# Recognizing a mixed surface on a Streptomyces DNA-binding protein

A surface that places nonpolar side chains beside charged ones sets a binder two tasks: covering the hydrocarbon, and leaving each nearby polar group with either water or a partner. The target here, a DNA-binding protein from Streptomyces, presents such a site across loops, strands and a helix. The binder is a 76-residue minibinder. All structures and binding outcomes described here are computed, not measured.

Target sequence: MTNSDASAHVGVTEIGEMLGVSRQRANVLVARRDFPPFLARTKAGRVWERAVVEEWEKGWDRTNVGGRPPRSAPQQ

Starting binder: QEEEDDEELELESPETFIAYLRYLISLLRRAARRGGGGASRRIVRRLLNIIRTSLRRFIRWRRRRAAAAAAEEEEQ

Backbone model:
Amino acid sequence: MTNSDASAHVGVTEIGEMLGVSRQRANVLVARRDFPPFLARTKAGRVWERAVVEEWEKGWDRTNVGGRPPRSAPQQ
Amino acid sequence: QEEEDDEELELESPETFIAYLRYLISLLRRAARRGGGGASRRIVRRLLNIIRTSLRRFIRWRRRRAAAAAAEEEEQ
Repeated sequence: MTNSDASAHVGVTEIGEMLGVSRQRANVLVARRDFPPFLARTKAGRVWERAVVEEWEKGWDRTNVGGRPPRSAPQQ
Repeated sequence: QEEEDDEELELESPETFIAYLRYLISLLRRAARRGGGGASRRIVRRLLNIIRTSLRRFIRWRRRRAAAAAAEEEEQ
């Protein structure tokens, strides 16, 4: 099916919806160094690929605020 | 099949695209390391599709910039 039930590109508002956080919180998250780089800009603002944010979410620790900022990847 | 790449996405710079591509490759390597479950295969396929689409969009953007530069030189 080519009719996606969700946009393939997401802005900060949609990222907040995906992650279950407020827009204010989403704005903080997208500014983090470990957050995926944005793909492009539209007239509505910065956009990311939905699937890329979903992959980032798998490693995002939403319940542990006492830890250190995660590094990008283990060095090997 | 025609991909949806006629959206008016404005790439910021070649450096931004390279960072984005490096991030996608990092995700691809991580997904491959997790092993060959069905979920891993699906993620790899999605990421490869995203890389394909992103490269196509970047080439089109480069072409537009080259055309604009040629027009500017002609005006000279």

At the outset, a binder loop runs beside target Ala40 and Arg41. The binder's first helix covers target Pro36 through Leu39 and reaches Val52, while its second meets target Glu49, Ala51 and Glu55. Each design applies a few swaps to the incumbent, the best design so far, and is compared with it.

## p.Glu10Tyr + p.Arg34Leu + p.Ile43Tyr

In the p.Glu10Tyr + p.Arg34Leu + p.Ile43Tyr variant, predicted recognition of the target is poorer than in the incumbent. Binder Arg34 sits near the like charge of target Lys58, so removing it might help, but the other swaps put bulky rings where the binder meets target Arg41 and Glu55. No reliable pose emerges to separate these effects, and the starting binder stays.

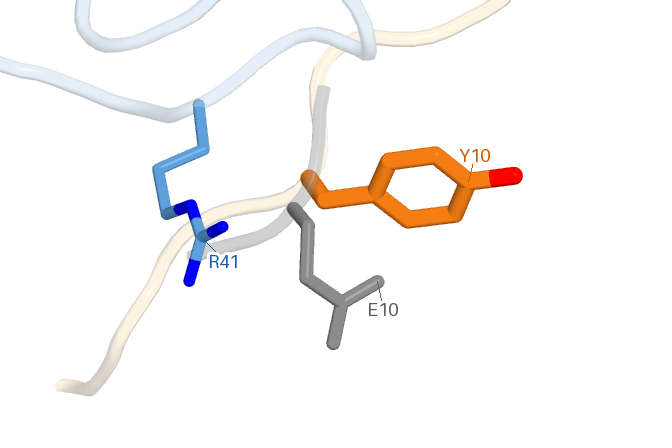
Binder p.Glu10Tyr beside target Arg41, with the old side chain gray, the new one orange and the target blue. Here and below, any dashes link polar atoms that lie close in one sampled model; some don't hold up in repeat predictions, and the text doesn't count them.

## p.Glu8Gly + p.Glu12Trp + p.Tyr23Val

Modeling suggests that p.Glu8Gly + p.Glu12Trp + p.Tyr23Val greatly loosens binding relative to the incumbent. Binder Glu8 only grazes the target, but Glu12 forms a salt bridge with target Arg41, and Tyr23 covers target Pro36, Pro37 and Val52. The variant's placement is uncertain, though losing both a charge pair and a broad ring is a plausible cause.

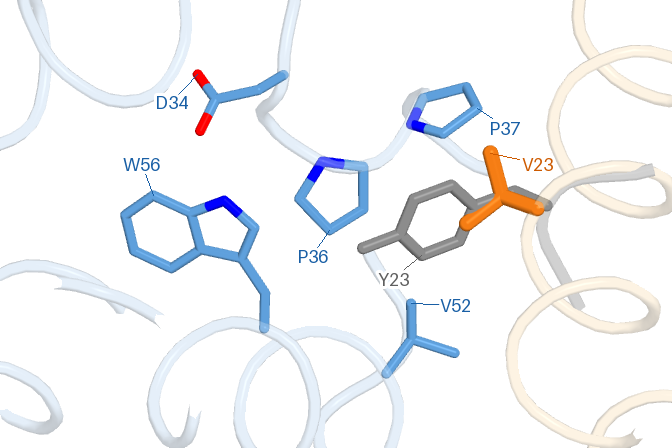
Binder p.Tyr23Val, overlaid on the earlier pose, with target Asp34, Pro36, Pro37, Val52 and Trp56.

## p.Glu10Asp + p.Glu12Gln

The pair p.Glu10Asp + p.Glu12Gln is worth a look because it is predicted to impair binding. Binder Glu10 hydrogen-bonds to target Arg41 backbone to backbone, which aspartate could also do in principle. Glutamine at binder position 12, however, lacks the charge for a salt bridge. That loss is a likely suspect, although no dependable pose confirms it.

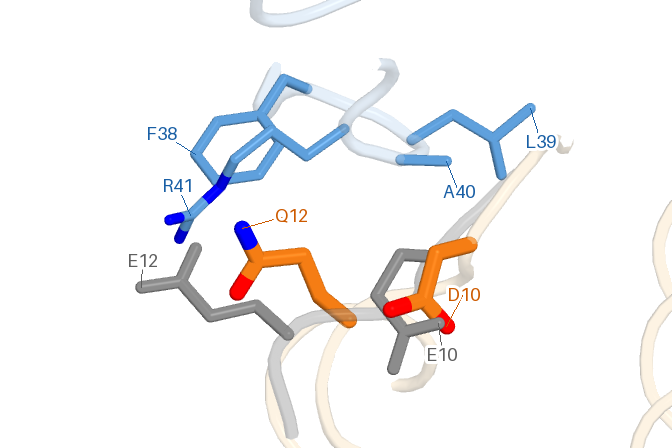
Binder p.Glu10Asp + p.Glu12Gln with target Phe38, Leu39, Ala40 and Arg41.

## p.Glu10Trp + p.Tyr20Trp

The complex bearing p.Glu10Trp + p.Tyr20Trp is expected to be far looser than the incumbent's. Binder Tyr20 rests against target Leu39 and Glu49, where a double ring may be too large. The new contacts cannot be assigned, and the tryptophan in the binder loop may share the blame.

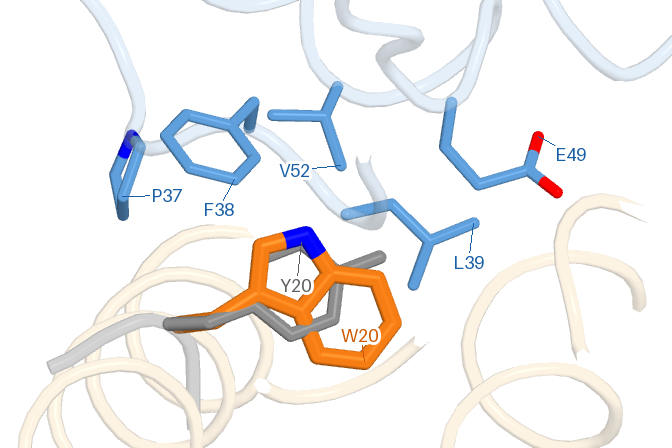
Binder p.Tyr20Trp with target Pro37, Phe38, Leu39, Glu49 and Val52.

## p.Glu10Gln + p.Arg34Met + p.Ile43Glu

In the p.Glu10Gln + p.Arg34Met + p.Ile43Glu variant, computed recognition is poorer than in the incumbent. Methionine removes the positive charge near target Lys58, but glutamate replaces an isoleucine lying against target Glu55. One repulsion may be traded for another, though the complex is too uncertain to tell.

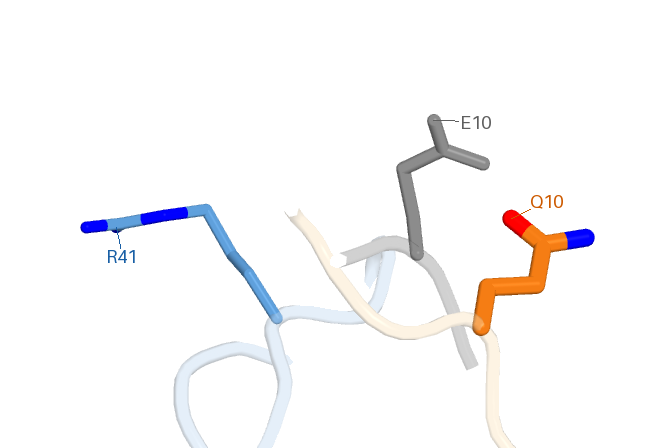
Binder p.Glu10Gln beside target Arg41.

## p.Glu7Thr + p.Thr16Ala + p.Ile43Asp

The modeled complex suggests that p.Glu7Thr + p.Thr16Ala + p.Ile43Asp leaves binding about the same. Binder position 7 has no stable contact either way, and Ala16 gives up threonine's contact with target Phe38. Binder Asp43 pairs with target Lys58 but lies near the negative Glu55.

Elsewhere, binder Leu24 and Leu47 reach target Val52 and Glu55, respectively, while binder Ile50 leaves target Glu49 and binder Arg46 nears the target's positive Lys58. Gains and losses appear to cancel, and the starting binder remains the incumbent.

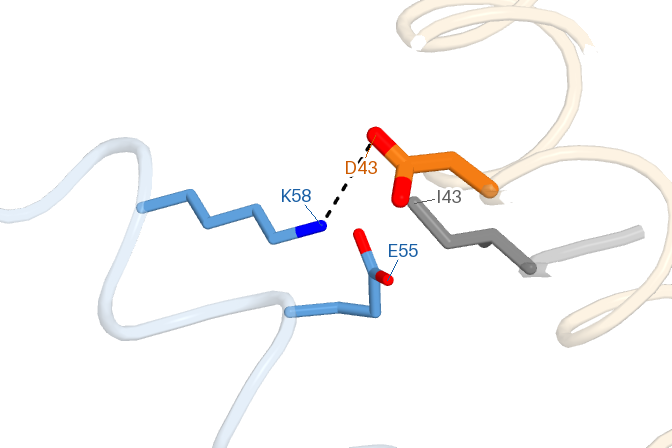
Binder p.Ile43Asp with target Glu55 and Lys58.

## p.Thr16Asn + p.Tyr20Phe

The pair p.Thr16Asn + p.Tyr20Phe merits attention because it greatly improves predicted binding. Where binder Thr16 simply leans on target Phe38, Asn16 hydrogen-bonds to its backbone. Binder Phe20 keeps the contacts with target Leu39 and Glu49, and binder Leu24 now meets target Val52. The gain may come from the new bond, from shedding a hydroxyl that is costly to bury, or from both. Both swaps are carried forward.

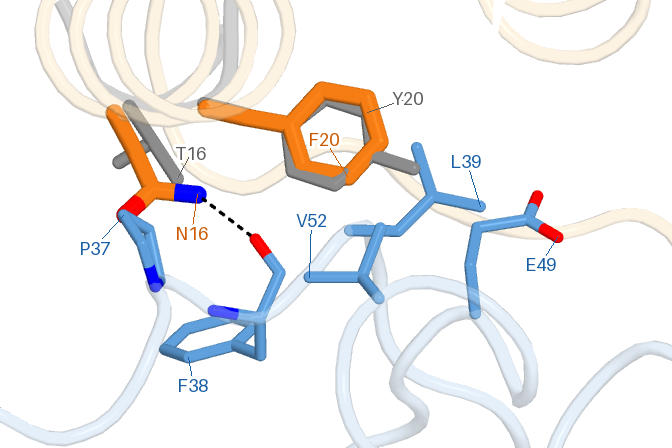
Binder p.Thr16Asn + p.Tyr20Phe with target Pro37, Phe38, Leu39, Glu49 and Val52.

## p.Glu12Asp + p.Ala19Val + p.Phe20Val

With p.Glu12Asp + p.Ala19Val + p.Phe20Val, the complex is predicted to be much looser than the incumbent's. No trustworthy pose results, but the old contacts suggest three problems of fit. Aspartate shortens the reach toward target Arg41, binder Val19 may crowd target Pro37, and binder Val20 offers target Leu39 less surface than a ring does.

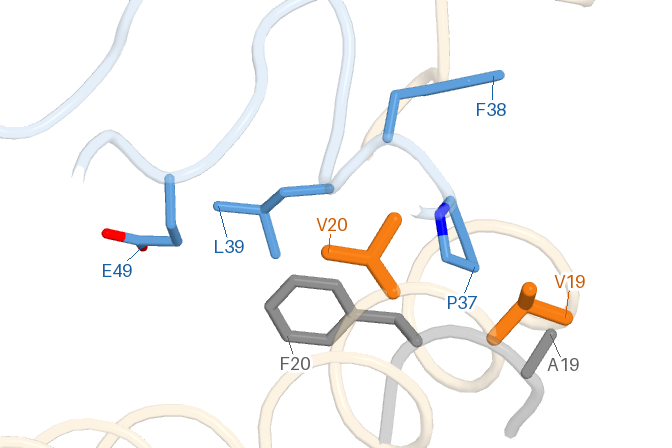
Binder p.Ala19Val + p.Phe20Val, overlaid on the earlier pose, with target Pro37, Phe38, Leu39 and Glu49.

## p.Leu11Phe + p.Ile43Leu + p.Leu55Ile

In the p.Leu11Phe + p.Ile43Leu + p.Leu55Ile variant, predicted recognition improves over the incumbent. Binder Leu11 only brushes target Leu39 and Ala40, whereas Phe11 settles against both. Binder Leu43 keeps the contact with target Glu55, and binder position 55 stays off the interface. Binder Phe17 also reaches target Leu39, and binder Arg57 hydrogen-bonds to target His9. Fuller nonpolar coverage is a plausible reason, though no swap is isolated. All three are kept.

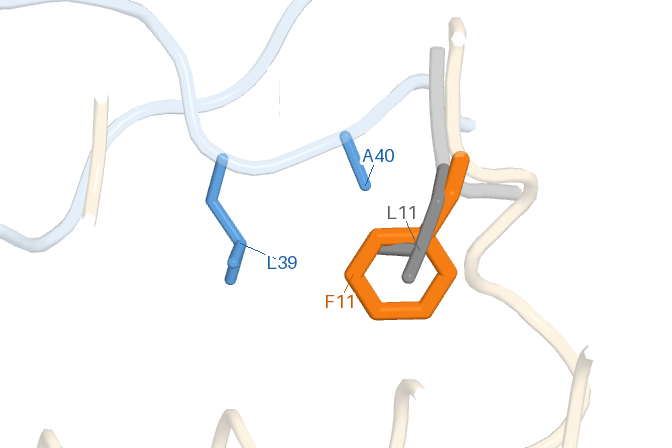
Binder p.Leu11Phe with target Leu39 and Ala40.

## p.Asn16Thr + p.Phe20Tyr + p.Ile25Arg

The model suggests that p.Asn16Thr + p.Phe20Tyr + p.Ile25Arg loosens binding relative to the incumbent. Binder Thr16 loses both the hydrogen bond and the packing with target Phe38, and Tyr20 meets target Pro37 and Leu39 instead of Leu39 and Glu49. This supports the earlier choice of asparagine and phenylalanine, although binder Arg25, with no stable target contact, could act indirectly.

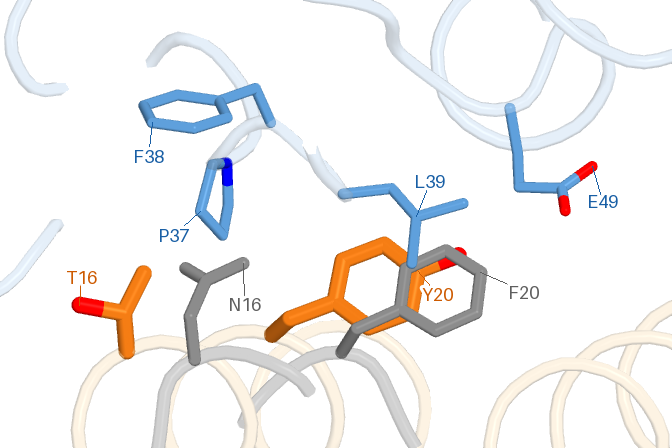
Binder p.Asn16Thr + p.Phe20Tyr with target Pro37, Phe38, Leu39 and Glu49.

## p.Glu10Ala + p.Glu12His + p.Leu27Gln

The set p.Glu10Ala + p.Glu12His + p.Leu27Gln is instructive because it severely impairs predicted binding. Binder Ala10 retains the backbone bond to target Arg41, but His12 loses the salt bridge to it and the contact with target Phe38. Binder Gln27 lets go of target Val52 and Glu55. A new salt bridge from binder Arg57 to target Glu49 apparently cannot compensate.

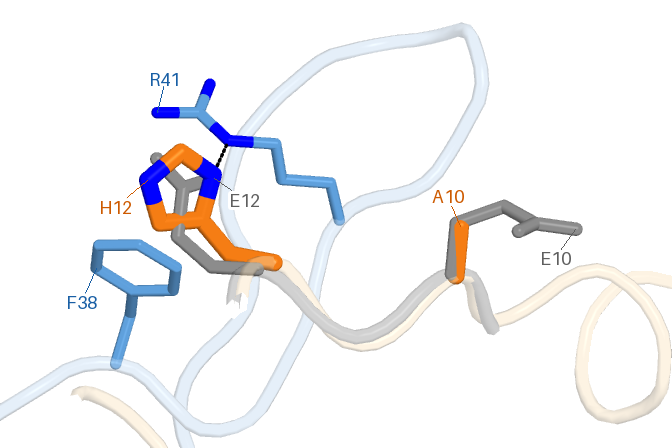
Binder p.Glu10Ala + p.Glu12His with target Phe38 and Arg41.

## p.Leu9Val + p.Phe20Asp + p.Ile50Arg

The complex bearing p.Leu9Val + p.Phe20Asp + p.Ile50Arg is expected to be far looser than the incumbent's. Its geometry is unresolved. Valine shortens the side chain resting on target Ala40, and two nonpolar contacts are replaced by charges. Aspartate seems especially ill suited to a place beside the target's oily Leu39 and negative Glu49.

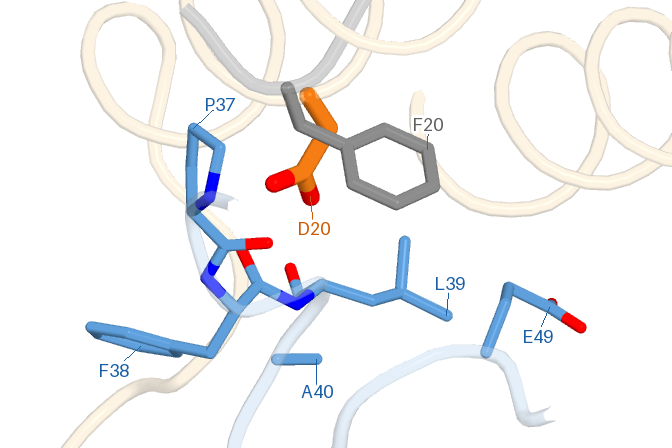
Binder p.Phe20Asp, overlaid on the earlier pose, with target Pro37 through Ala40 and Glu49.

## p.Glu10Asp + p.Tyr23Ile + p.Ile50Phe

In the p.Glu10Asp + p.Tyr23Ile + p.Ile50Phe variant, computed recognition is much poorer than in the incumbent. The binder cannot be placed with assurance. Isoleucine probably cannot reproduce tyrosine's flat face against target Pro36 and Pro37, while phenylalanine may crowd target Glu49.

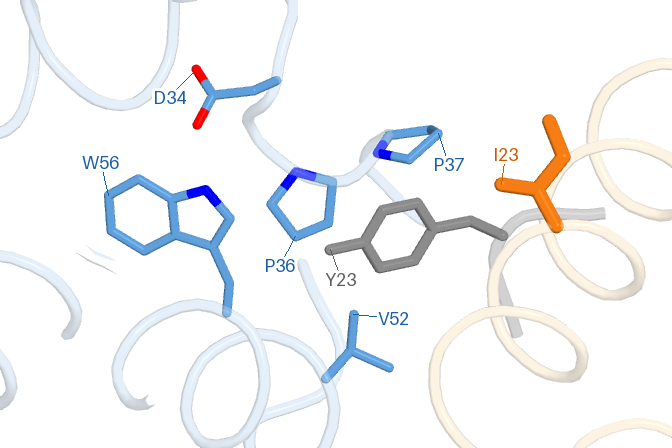
Binder p.Tyr23Ile, overlaid on the earlier pose, with target Asp34, Pro36, Pro37, Val52 and Trp56.

## p.Tyr23Leu + p.Leu27Lys + p.Ile50Tyr

Modeling suggests that p.Tyr23Leu + p.Leu27Lys + p.Ile50Tyr sharply loosens binding relative to the incumbent. Two binder side chains covering target Val52 change at once, one becoming charged, and no clear pose remains. Leucine, like valine and isoleucine, may be a poor substitute for the ring at binder position 23, though each arrives with other swaps.

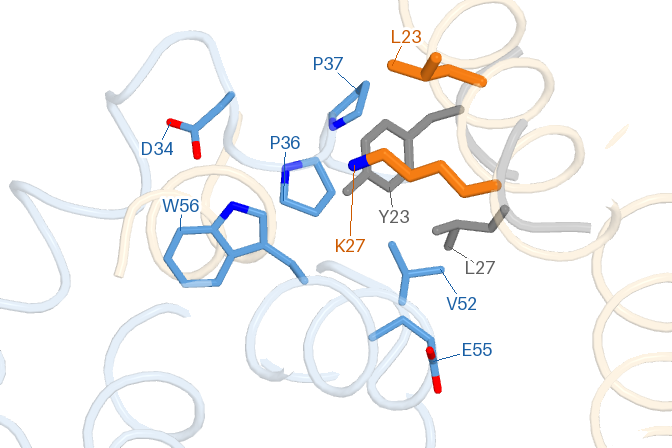
Binder p.Tyr23Leu + p.Leu27Lys, overlaid on the earlier pose, with target residues including Pro36, Pro37, Val52 and Glu55.

## p.Leu27Val + p.Leu43Gly + p.Arg46Asp

The set p.Leu27Val + p.Leu43Gly + p.Arg46Asp deserves a look because it impairs modeled binding. The shorter binder Val27 still touches target Glu55 but no longer Val52. Binder Gly43 loses target Glu55, and binder Asp46 forfeits arginine's contact with target Ala51 and its salt bridge to Glu54. A thinner hold on the target helix probably explains the result.

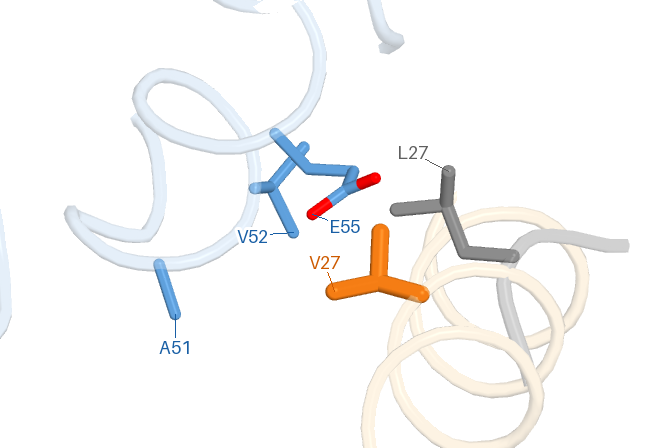
Binder p.Leu27Val with target Ala51, Val52 and Glu55.

## p.Glu4Tyr + p.Asp5Leu + p.Leu28Ile

With p.Glu4Tyr + p.Asp5Leu + p.Leu28Ile, the complex is predicted to be tighter than the incumbent's. None of these binder positions touches the target consistently, before or after, so the contacts do not explain the gain. The design becomes the incumbent, with all three swaps.

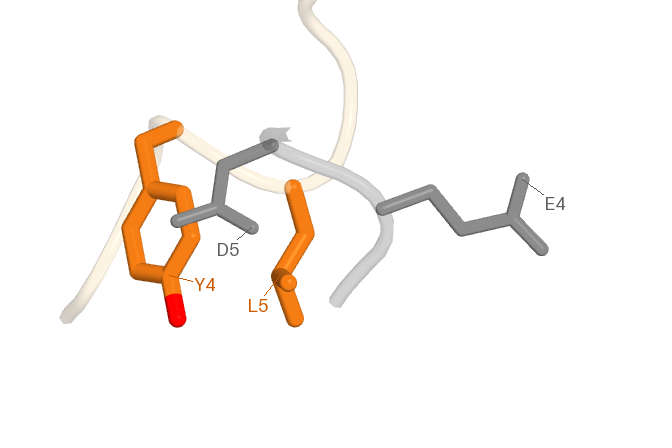
Binder p.Glu4Tyr + p.Asp5Leu, with no target residue near enough to draw.

## p.Leu24Met + p.Ile50Pro

In the p.Leu24Met + p.Ile50Pro variant, predicted recognition is far poorer than in the incumbent. Binder Leu24 and Ile50 rest on target Val52 and Glu49, respectively, and their replacements yield no credible pose. Proline lacks the amide hydrogen that helical bonding needs and may distort the binder's second helix, although methionine could also contribute.

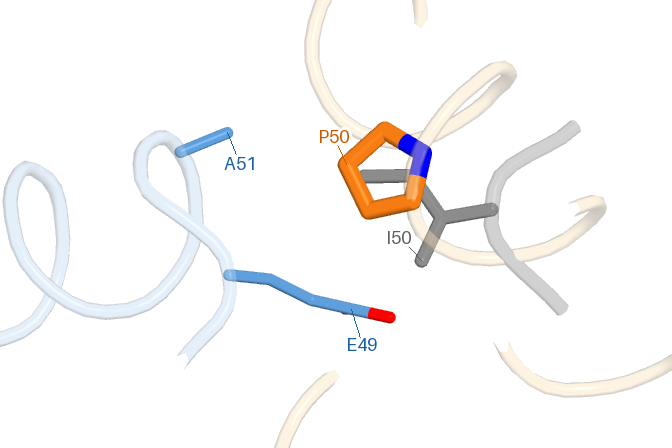
Binder p.Ile50Pro with target Glu49 and Ala51.

## p.Glu12Trp + p.Phe20Arg + p.Leu27Met

The modeled complex suggests that p.Glu12Trp + p.Phe20Arg + p.Leu27Met greatly loosens binding. Binder Met27 preserves leucine's contacts, and binder Arg20 and Arg34 gain salt bridges to target Glu49 and Glu55. But binder Trp12 loses target Phe38 and Arg41, and the pose shifts.

Binder Glu10 loses its backbone bond, Phe11 moves from target Leu39 and Ala40 onto Arg41, and binder Glu8 settles on target Thr42. The new charge pairs seemingly cannot repay the displacement of this loop.

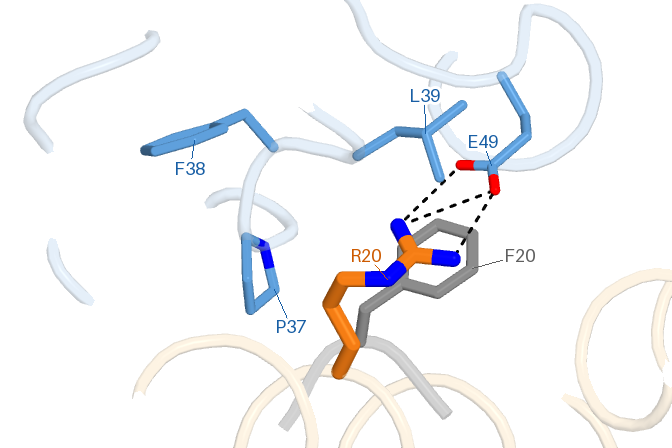
Binder p.Phe20Arg with target Pro37, Phe38, Leu39 and Glu49.

## p.Phe11Tyr + p.Arg46Ser + p.Ile50Arg

The set p.Phe11Tyr + p.Arg46Ser + p.Ile50Arg is worth examining because it strongly impairs predicted binding. Binder Tyr11 still covers target Leu39 and Ala40, but binder Ser46 loses target Ala51 and Glu54. Binder Arg50 replaces packing against target Glu49 with a salt bridge, which may return too little once its charges shed water. The incumbent stays.

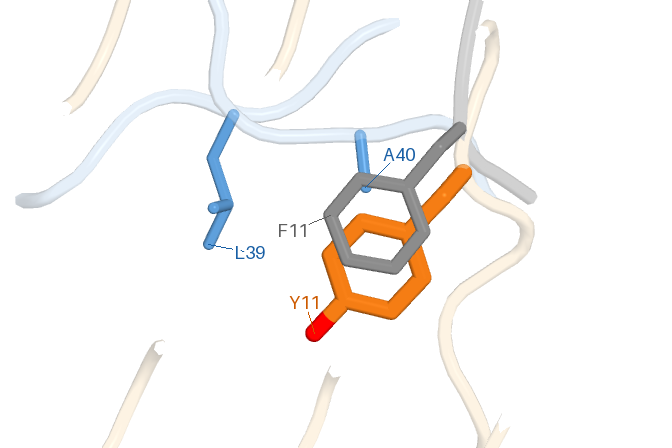
Binder p.Phe11Tyr with target Leu39 and Ala40.

## The resulting binder

The best design carries p.Glu4Tyr + p.Asp5Leu + p.Leu11Phe + p.Thr16Asn + p.Tyr20Phe + p.Leu28Ile + p.Ile43Leu + p.Leu55Ile. It is predicted to bind far better than the starting binder, and its interface is modeled with confidence.

Final binder: QEEYLDEELEFESPENFIAFLRYLISLIRRAARRGGGGASRRLVRRLLNIIRTSIRRFIRWRRRRAAAAAAEEEEQ

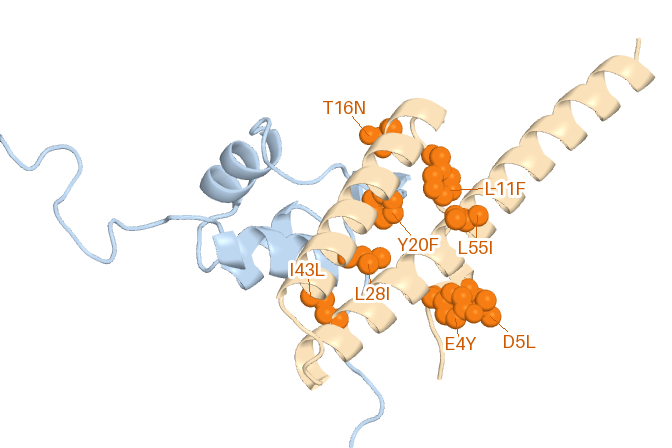
The whole final complex, with the target pale blue, the binder pale orange and side chains that differ from the start as orange spheres.

## What the target asks of a binder

Because swaps come in groups, preferences at single positions are inferences. In the binder loop, the predictions favor a backbone hydrogen bond from position 10 to target Arg41, a glutamate at 12 to pair with that arginine, and a phenylalanine at 11 over target Leu39 and Ala40.

On the binder's first helix, they favor Asn16 bonding to the backbone of target Phe38, Phe20 against target Leu39, Tyr23 across target Pro36 and Pro37, and leucines at 24 and 27 over target Val52. On the second, they favor Leu43 and Ile50 against target Glu55 and Glu49, with Arg46 paired to target Glu54.

The predictions argue against losing the charge or reach of binder Glu12, replacing the rings at 20 and 23 with nonaromatic side chains, enlarging 20 to tryptophan, making 27 polar, or putting a ring, arginine or proline at 50. On this surface, an added salt bridge is not expected to make up for lost packing or a displaced loop.